Binder design against the TubC N-terminal docking domain-containing protein

Target sequence: MVQMEQDALRKHLRTLLEEGLQTEVEPRAYTSEDINHLVHRLQSLRPDDYEGKLQIAGFQLDPYRPPGEVGGDIVQSCETCMYYVVHRQYCELPELAIPVEKDWSCRLWRI

Starting binder sequence: GMDSEAAHAFFREHPEAYKAFWEMIRLLREGVEEGAEEFIEDLSEEEREIVLEIVRRYMEHWLERNRQ

Here is the predicted structure of the unmutated complex.
Amino acid sequence: MVQMEQDALRKHLRTLLEEGLQTEVEPRAYTSEDINHLVHRLQSLRPDDYEGKLQIAGFQLDPYRPPGEVGGDIVQSCETCMYYVVHRQYCELPELAIPVEKDWSCRLWRI
Amino acid sequence: GMDSEAAHAFFREHPEAYKAFWEMIRLLREGVEEGAEEFIEDLSEEEREIVLEIVRRYMEHWLERNRQ
């Protein structure tokens, strides 16, 4: 278990991003084809290749604001993603399966 | 029914529906159903029907992961 290890991992992942790990923020993945392409890339990683997961999924410490969007400041973040588990602060997308923070974002965001 | 790809495509073309959708979701995630549909009252009938379908789908997935 688990929760203490996940908390330590979350902190480590946050540190990687804070220190400037470059991630593939664009393009976003909205269609099934886009998602499947990225999922296949993630499936090639070892389950503990956390840097690779962050890089390919395009993780950022802040919510993503789609450019040119009309209708206000609706942003994309883990908090609003269908894969987010609030009480665990965790992403359940099988190819990620990592602890996260609600205000982080990634290019695999889905509703 | 509506899948994520169709939902994203719809909301790109209907920004006010997108805004209304999230206002409903915010209440529903807190378990507040009373008043939630007020956010979509100004949408067209077609937009409202589609938003409600997406809300149902989103909440089913969200509850599956967040029940407890």

All structures and binding outcomes here are computed predictions, not measurements.

1. The binder variant with p.His8Ile, p.Arg12Ala, p.Tyr18Gly and p.Phe21Trp is predicted to bind more tightly than the starting design, and becomes the incumbent. In helix 1, Ile8 keeps histidine's contacts with target Tyr30 and Trp109 and adds Ile111, while Ala12 meets target Val70. In helix 2, Gly18 largely releases target Ile74, but Trp21 lies against both Ile74 and Ile111. Fuller nonpolar coverage may explain the gain, though no substitution is tested alone.

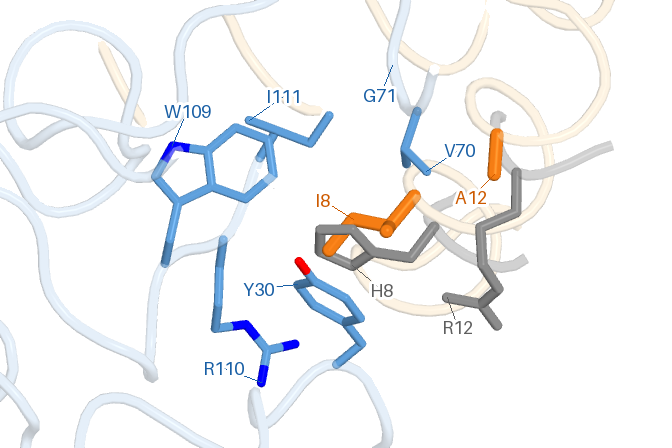
Binder p.His8Ile and p.Arg12Ala near target Tyr30, Val70, Trp109 and Ile111, with old side chains gray, new ones orange and target residues blue. Here and below, any dashes link polar atoms that lie close in one sampled model; the discussion ignores those that don't recur across predictions.

2. For the variant with p.Phe11His, p.Pro15Ser, p.Tyr58Val and p.Asn66Tyr, predicted binding deteriorates sharply, and the incumbent stays. No reliable bound structure emerges. In the incumbent, Phe11 covers target Ile74 and Ile111, and Tyr58 in helix 4 hydrogen-bonds to the target Thr80 backbone. Polar histidine and short valine plausibly suit these roles poorly.

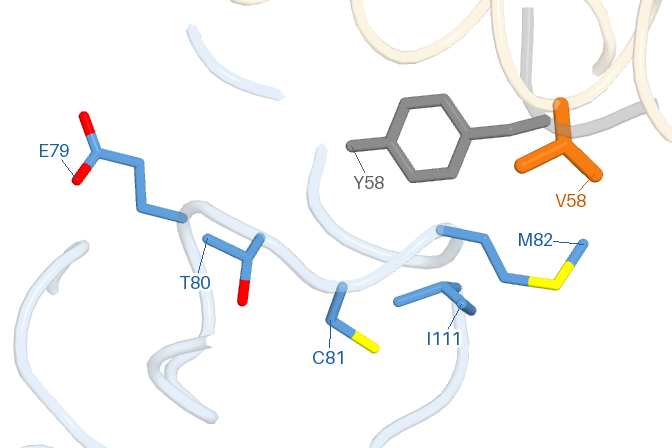
Binder p.Tyr58Val beside target Thr80, Met82 and Ile111.

3. The expected effect on affinity of p.Ala12Val, p.Pro15Phe and p.Trp22Tyr is strongly detrimental. Binder Val12 loses target Val70, Phe15 rests on target Gly71 instead of Gly72, and Tyr22 keeps target Thr80 while adding Val75. Larger side chains may fit this glycine-rich loop badly, but the contacts do not explain so large a loss.

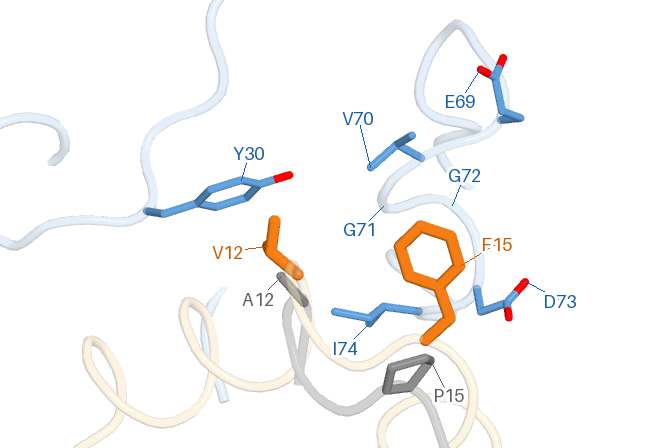
Binder p.Pro15Phe and p.Ala12Val along target Val70, Gly71 and Gly72.

4. Predicted affinity for the variant with p.Ala7Glu, p.Ile8Met, p.Pro15Glu and p.Arg29Gln goes down steeply, and its placement is uncertain. The glutamates put charge where the incumbent touches target Ile111 and Gly72, which may be costly to bury. Binder Arg29's hydrogen bond to the target Glu79 backbone is also at risk.

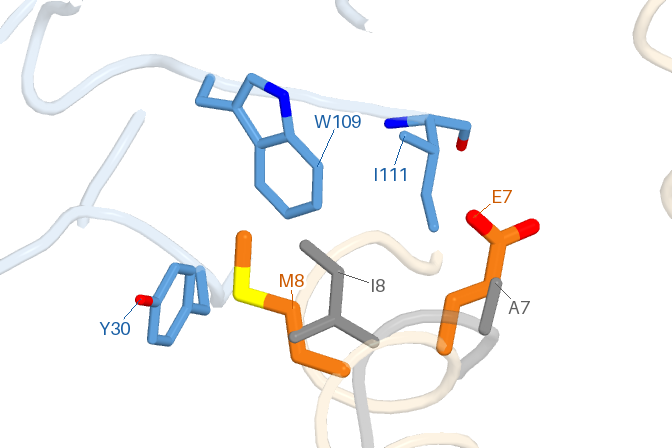
Binder p.Ile8Met and p.Ala7Glu, laid onto the incumbent's pose, near target Tyr30, Trp109 and Ile111.

5. With p.Phe11Leu, p.Tyr58Leu and p.Arg65Ile, the modelled complex is far weaker than the incumbent's. Binder Leu11 loses target Ile111, and Leu58 keeps its nonpolar contacts but cannot bond to target Thr80. In helix 4, Ile65 gives up arginine's salt bridge to target Glu92 and hydrogen bond to the Met82 backbone. Binder Asn66 also loses its hydrogen bonds, suggesting that this helix needs polar anchoring.

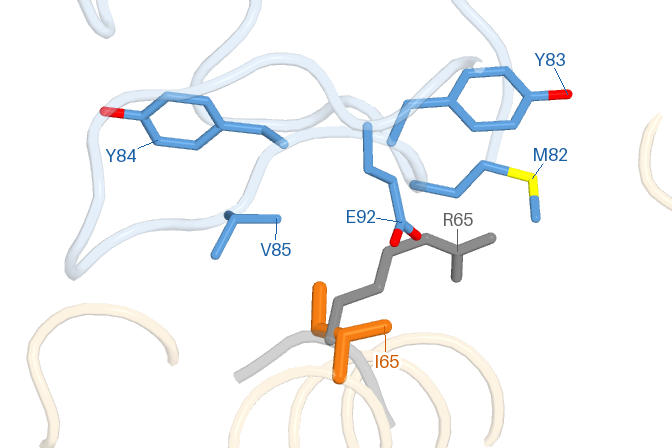
Binder p.Arg65Ile beside target Met82, Tyr83 and Glu92.

6. For the variant with p.Gly1Gln, p.Ile8Ala, p.Lys19Arg and p.Trp21Phe, binding is expected to deteriorate greatly. There is no dependable complex to inspect, but alanine is probably too short to span target Tyr30, Trp109 and Ile111 as binder Ile8 does.

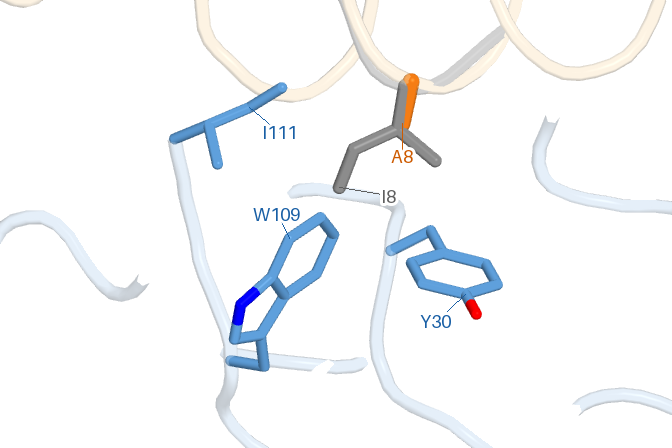
Binder p.Ile8Ala facing target Tyr30, Trp109 and Ile111.

7. The computed effect on affinity of p.Lys19Leu, p.Tyr58Leu and p.Asn66Tyr is severely detrimental. Binder Leu19 has no stable partner, and Leu58 again lacks the bond to target Thr80. Binder Tyr66 trades asparagine's hydrogen bonds to the target Tyr84 and Val86 backbone for contact with His87. New packing apparently fails to replace these bonds.

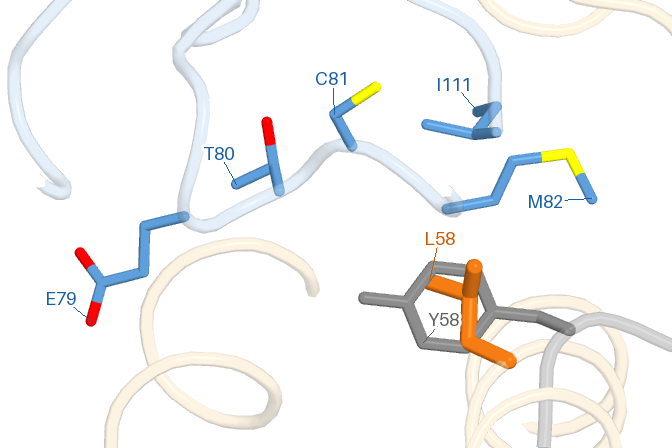
Binder p.Tyr58Leu beside target Thr80, Met82 and Ile111.

8. Predicted affinity for the variant with p.Glu5Arg, p.Ala12Gln, p.Pro15Thr and p.Arg65Ala falls far below the incumbent's. Binder Arg5 lacks glutamate's hydrogen bond to the target Ser32 backbone, while Gln12 and Thr15 largely leave the target loop at Val70 to Gly72. Binder Ala65 cannot form a salt bridge with target Glu92. Any of these losses could contribute.

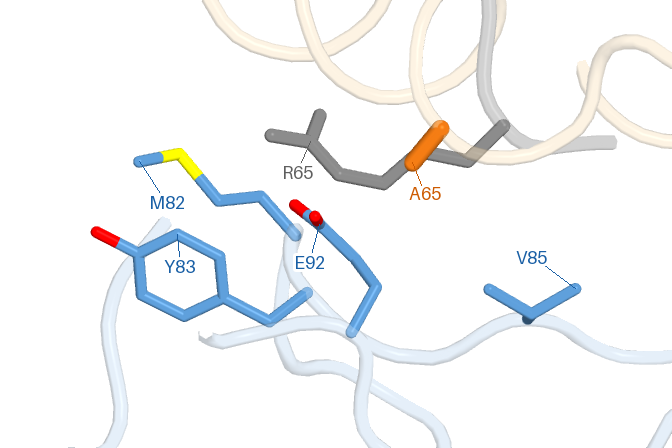
Binder p.Arg65Ala near target Met82, Tyr83 and Glu92.

9. The variant with p.Ala6Gln, p.Ile8Lys, p.Trp21Phe and p.Val32Asp is predicted to bind about as tightly as the incumbent, which is retained. Binder Lys8 loses target Tyr30 but still lies against Trp109 and Ile111, and adds a hydrogen bond to the Trp109 backbone. This may offset the smaller binder Phe21, which only grazes target Ile111. Binder positions 6 and 32 make no lasting contact before or after.

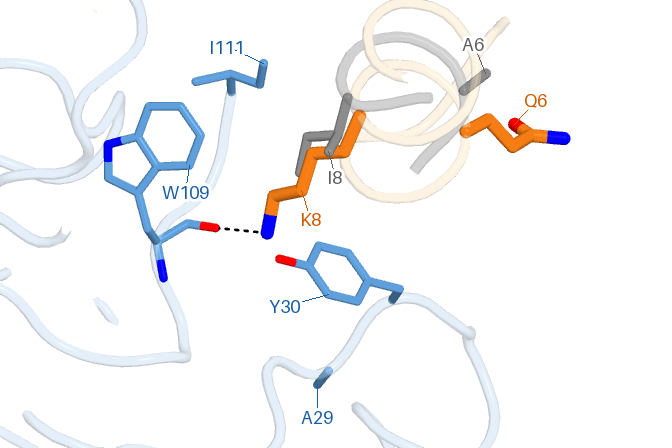
Binder p.Ile8Lys and p.Ala6Gln with target Tyr30, Trp109 and Ile111.

10. With p.Ala12Tyr, p.Trp21Tyr, p.His61Gly and p.Arg65Val, modelled binding deteriorates sharply, and the binder cannot be placed reliably. Glycine removes the binder His61 side chain that rests on target Met82 and may destabilize helix 4. Valine cannot supply the charge that pairs with target Glu92.

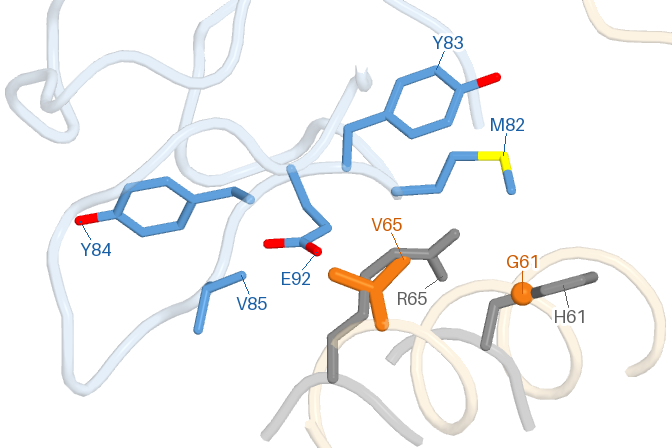
Binder p.Arg65Val and p.His61Gly near target Met82, Tyr83 and Glu92.

11. The predicted effect on affinity of p.Glu5His, p.Phe11Trp, p.Arg65Val and p.Asn66Trp is strongly detrimental, with no trustworthy bound arrangement. The replaced residues engage target Ser32, Ile74, Glu92 and Val86, among others, so helices 1 and 4 may lose their hold together.

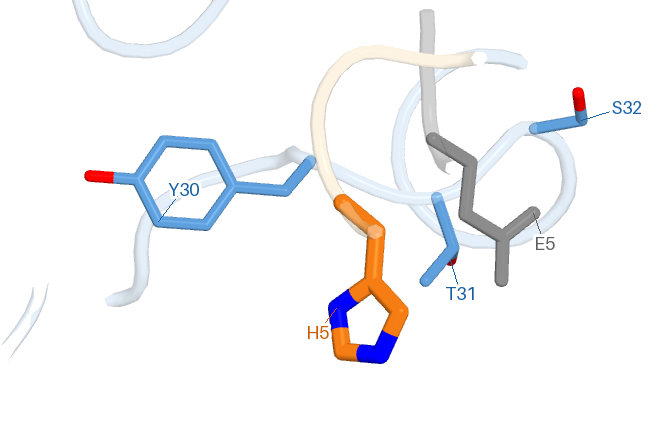
Binder p.Glu5His beside target Tyr30, Thr31 and Ser32.

12. Predicted affinity for the variant with p.Ser4Phe, p.Glu5Asn, p.Trp21Met and p.Tyr58Trp drops greatly, and its contacts remain unresolved. In the incumbent, Ser4 and Tyr58 hydrogen-bond to the target backbone at Ile111 and Thr80, respectively. Both replacements are bulkier and lack a hydroxyl, which may disrupt that fit.

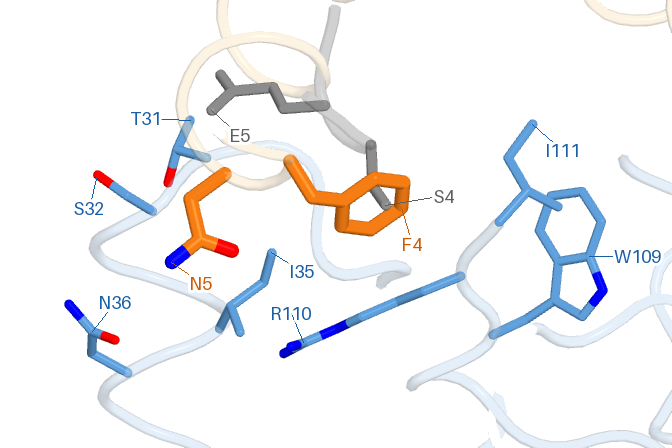
Binder p.Ser4Phe and p.Glu5Asn near target Thr31, Ser32, Arg110 and Ile111.

13. With p.Lys19Arg, p.Glu49Arg and p.Leu52Arg, the modelled complex is tighter than the incumbent's, and this variant takes its place. Binder Lys19 only brushes target Asp73, whereas Arg19 settles against it and forms a salt bridge, plausibly helped by its broad guanidinium group. Binder Arg49 and Arg52 in helix 4 have no stable target partner, though their charge could contribute. Arg19 also appears in variant 6, so it does not guarantee a gain.

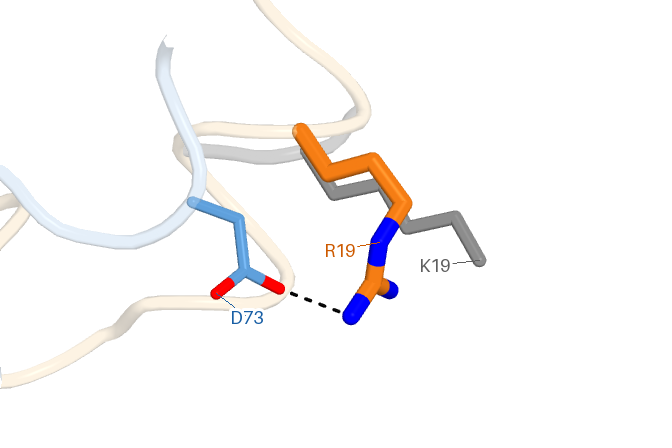
Binder p.Lys19Arg beside target Asp73.

14. For the variant with p.Ser4Asn, p.Arg19Lys, p.Trp22Thr and p.Arg65Met, predicted binding deteriorates relative to the new incumbent. The salt bridges to target Asp73 and Glu92 disappear, and binder Thr22 loses most of tryptophan's contact with target Glu79 and Thr80. Binder Met65 still lies along target Tyr83, Asn4 adds a bond to the target Tyr30 backbone, and binder Arg26 pairs with target Glu79. These contacts may cushion the loss.

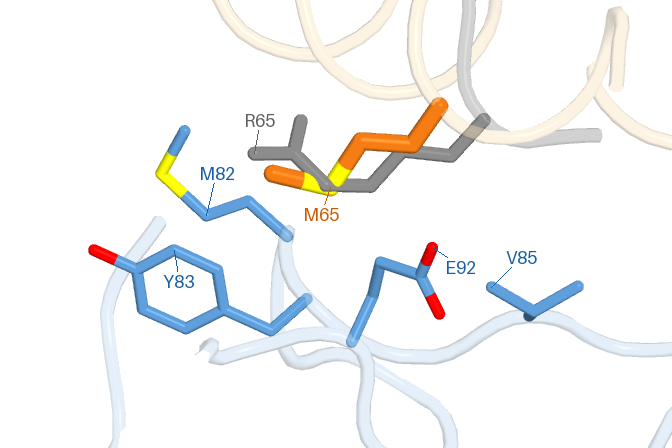
Binder p.Arg65Met near target Met82, Tyr83 and Glu92.

15. The expected effect on affinity of p.Ile8Ser, p.Phe11Trp, p.Trp22Asn and p.Arg65Gly is severely detrimental, and no convincing complex emerges. Smaller residues at binder positions 8, 22 and 65 probably give up packing against target Trp109, Thr80 and Tyr83, respectively, along with the Glu92 salt bridge.

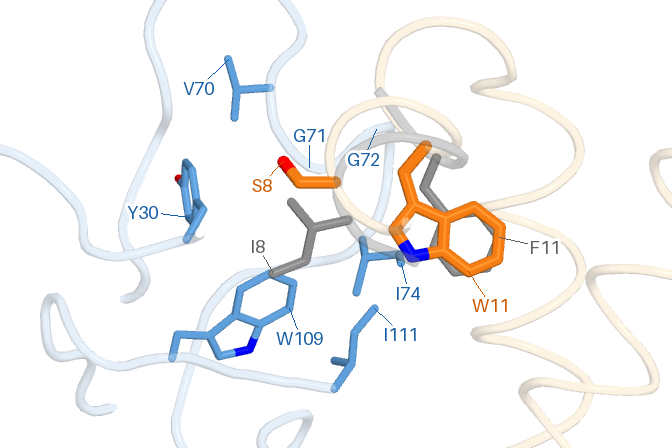
Binder p.Ile8Ser and p.Phe11Trp, laid onto the incumbent's pose, near target Tyr30, Ile74, Trp109 and Ile111.

16. Predicted affinity for the variant with p.Ile8Gln, p.Arg19Lys and p.Trp21Phe goes down steeply. Binder Gln8 bonds to the target Ile111 backbone but loses Tyr30, and binder Lys19 forfeits the salt bridge to target Asp73. Binder Phe21 and Ala7 both lose target Ile111. Since variant 9 tolerates Phe21, that substitution alone is unlikely to explain the drop.

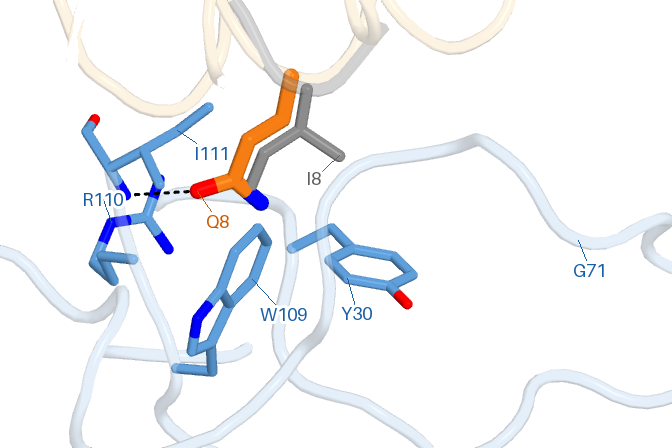
Binder p.Ile8Gln facing target Tyr30, Trp109 and Ile111.

Variant 13 is the best design overall, with a confidently modelled interface and far better predicted binding than the start. It carries p.His8Ile, p.Arg12Ala, p.Tyr18Gly and p.Phe21Trp from variant 1, plus p.Lys19Arg, p.Glu49Arg and p.Leu52Arg.

Final binder sequence: GMDSEAAIAFFAEHPEAGRAWWEMIRLLREGVEEGAEEFIEDLSEEERRIVREIVRRYMEHWLERNRQ

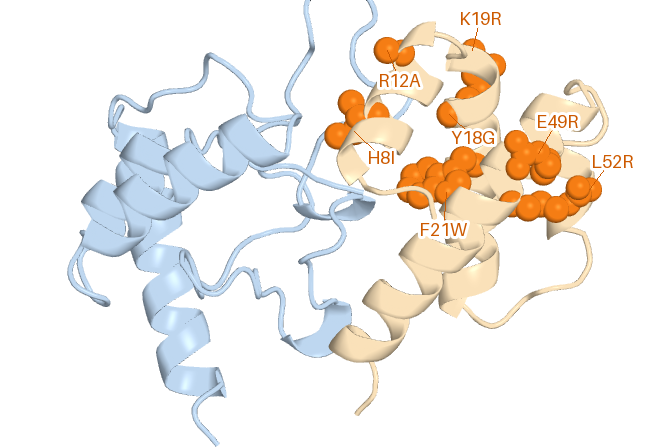
The final complex, with the target pale blue, the binder pale orange and side chains that differ from the start as orange spheres.

The predictions favor nonpolar coverage of target Tyr30, Ile74, Trp109 and Ile111, supplied by binder Ala7, Ile8, Phe11 and Trp21, although a variant with Lys8 and Phe21 is tolerated. They also favor arginines at binder positions 19 and 65, opposite target Asp73 and Glu92, and a large aromatic residue, binder Trp22, against target Thr80. Binder Tyr58 combines packing with a hydrogen bond to the target backbone, and binder Ser4, Glu5, Arg29, Arg57 and Asn66 supply further such bonds.

Because every variant combines substitutions, these preferences are inferences. On that basis, the predictions disfavor very short side chains at binder position 8, larger ones at 12, replacing Pro15 or Phe11, removing the charge at 65, and trading the hydrogen bonds at 58 and 66 for packing alone.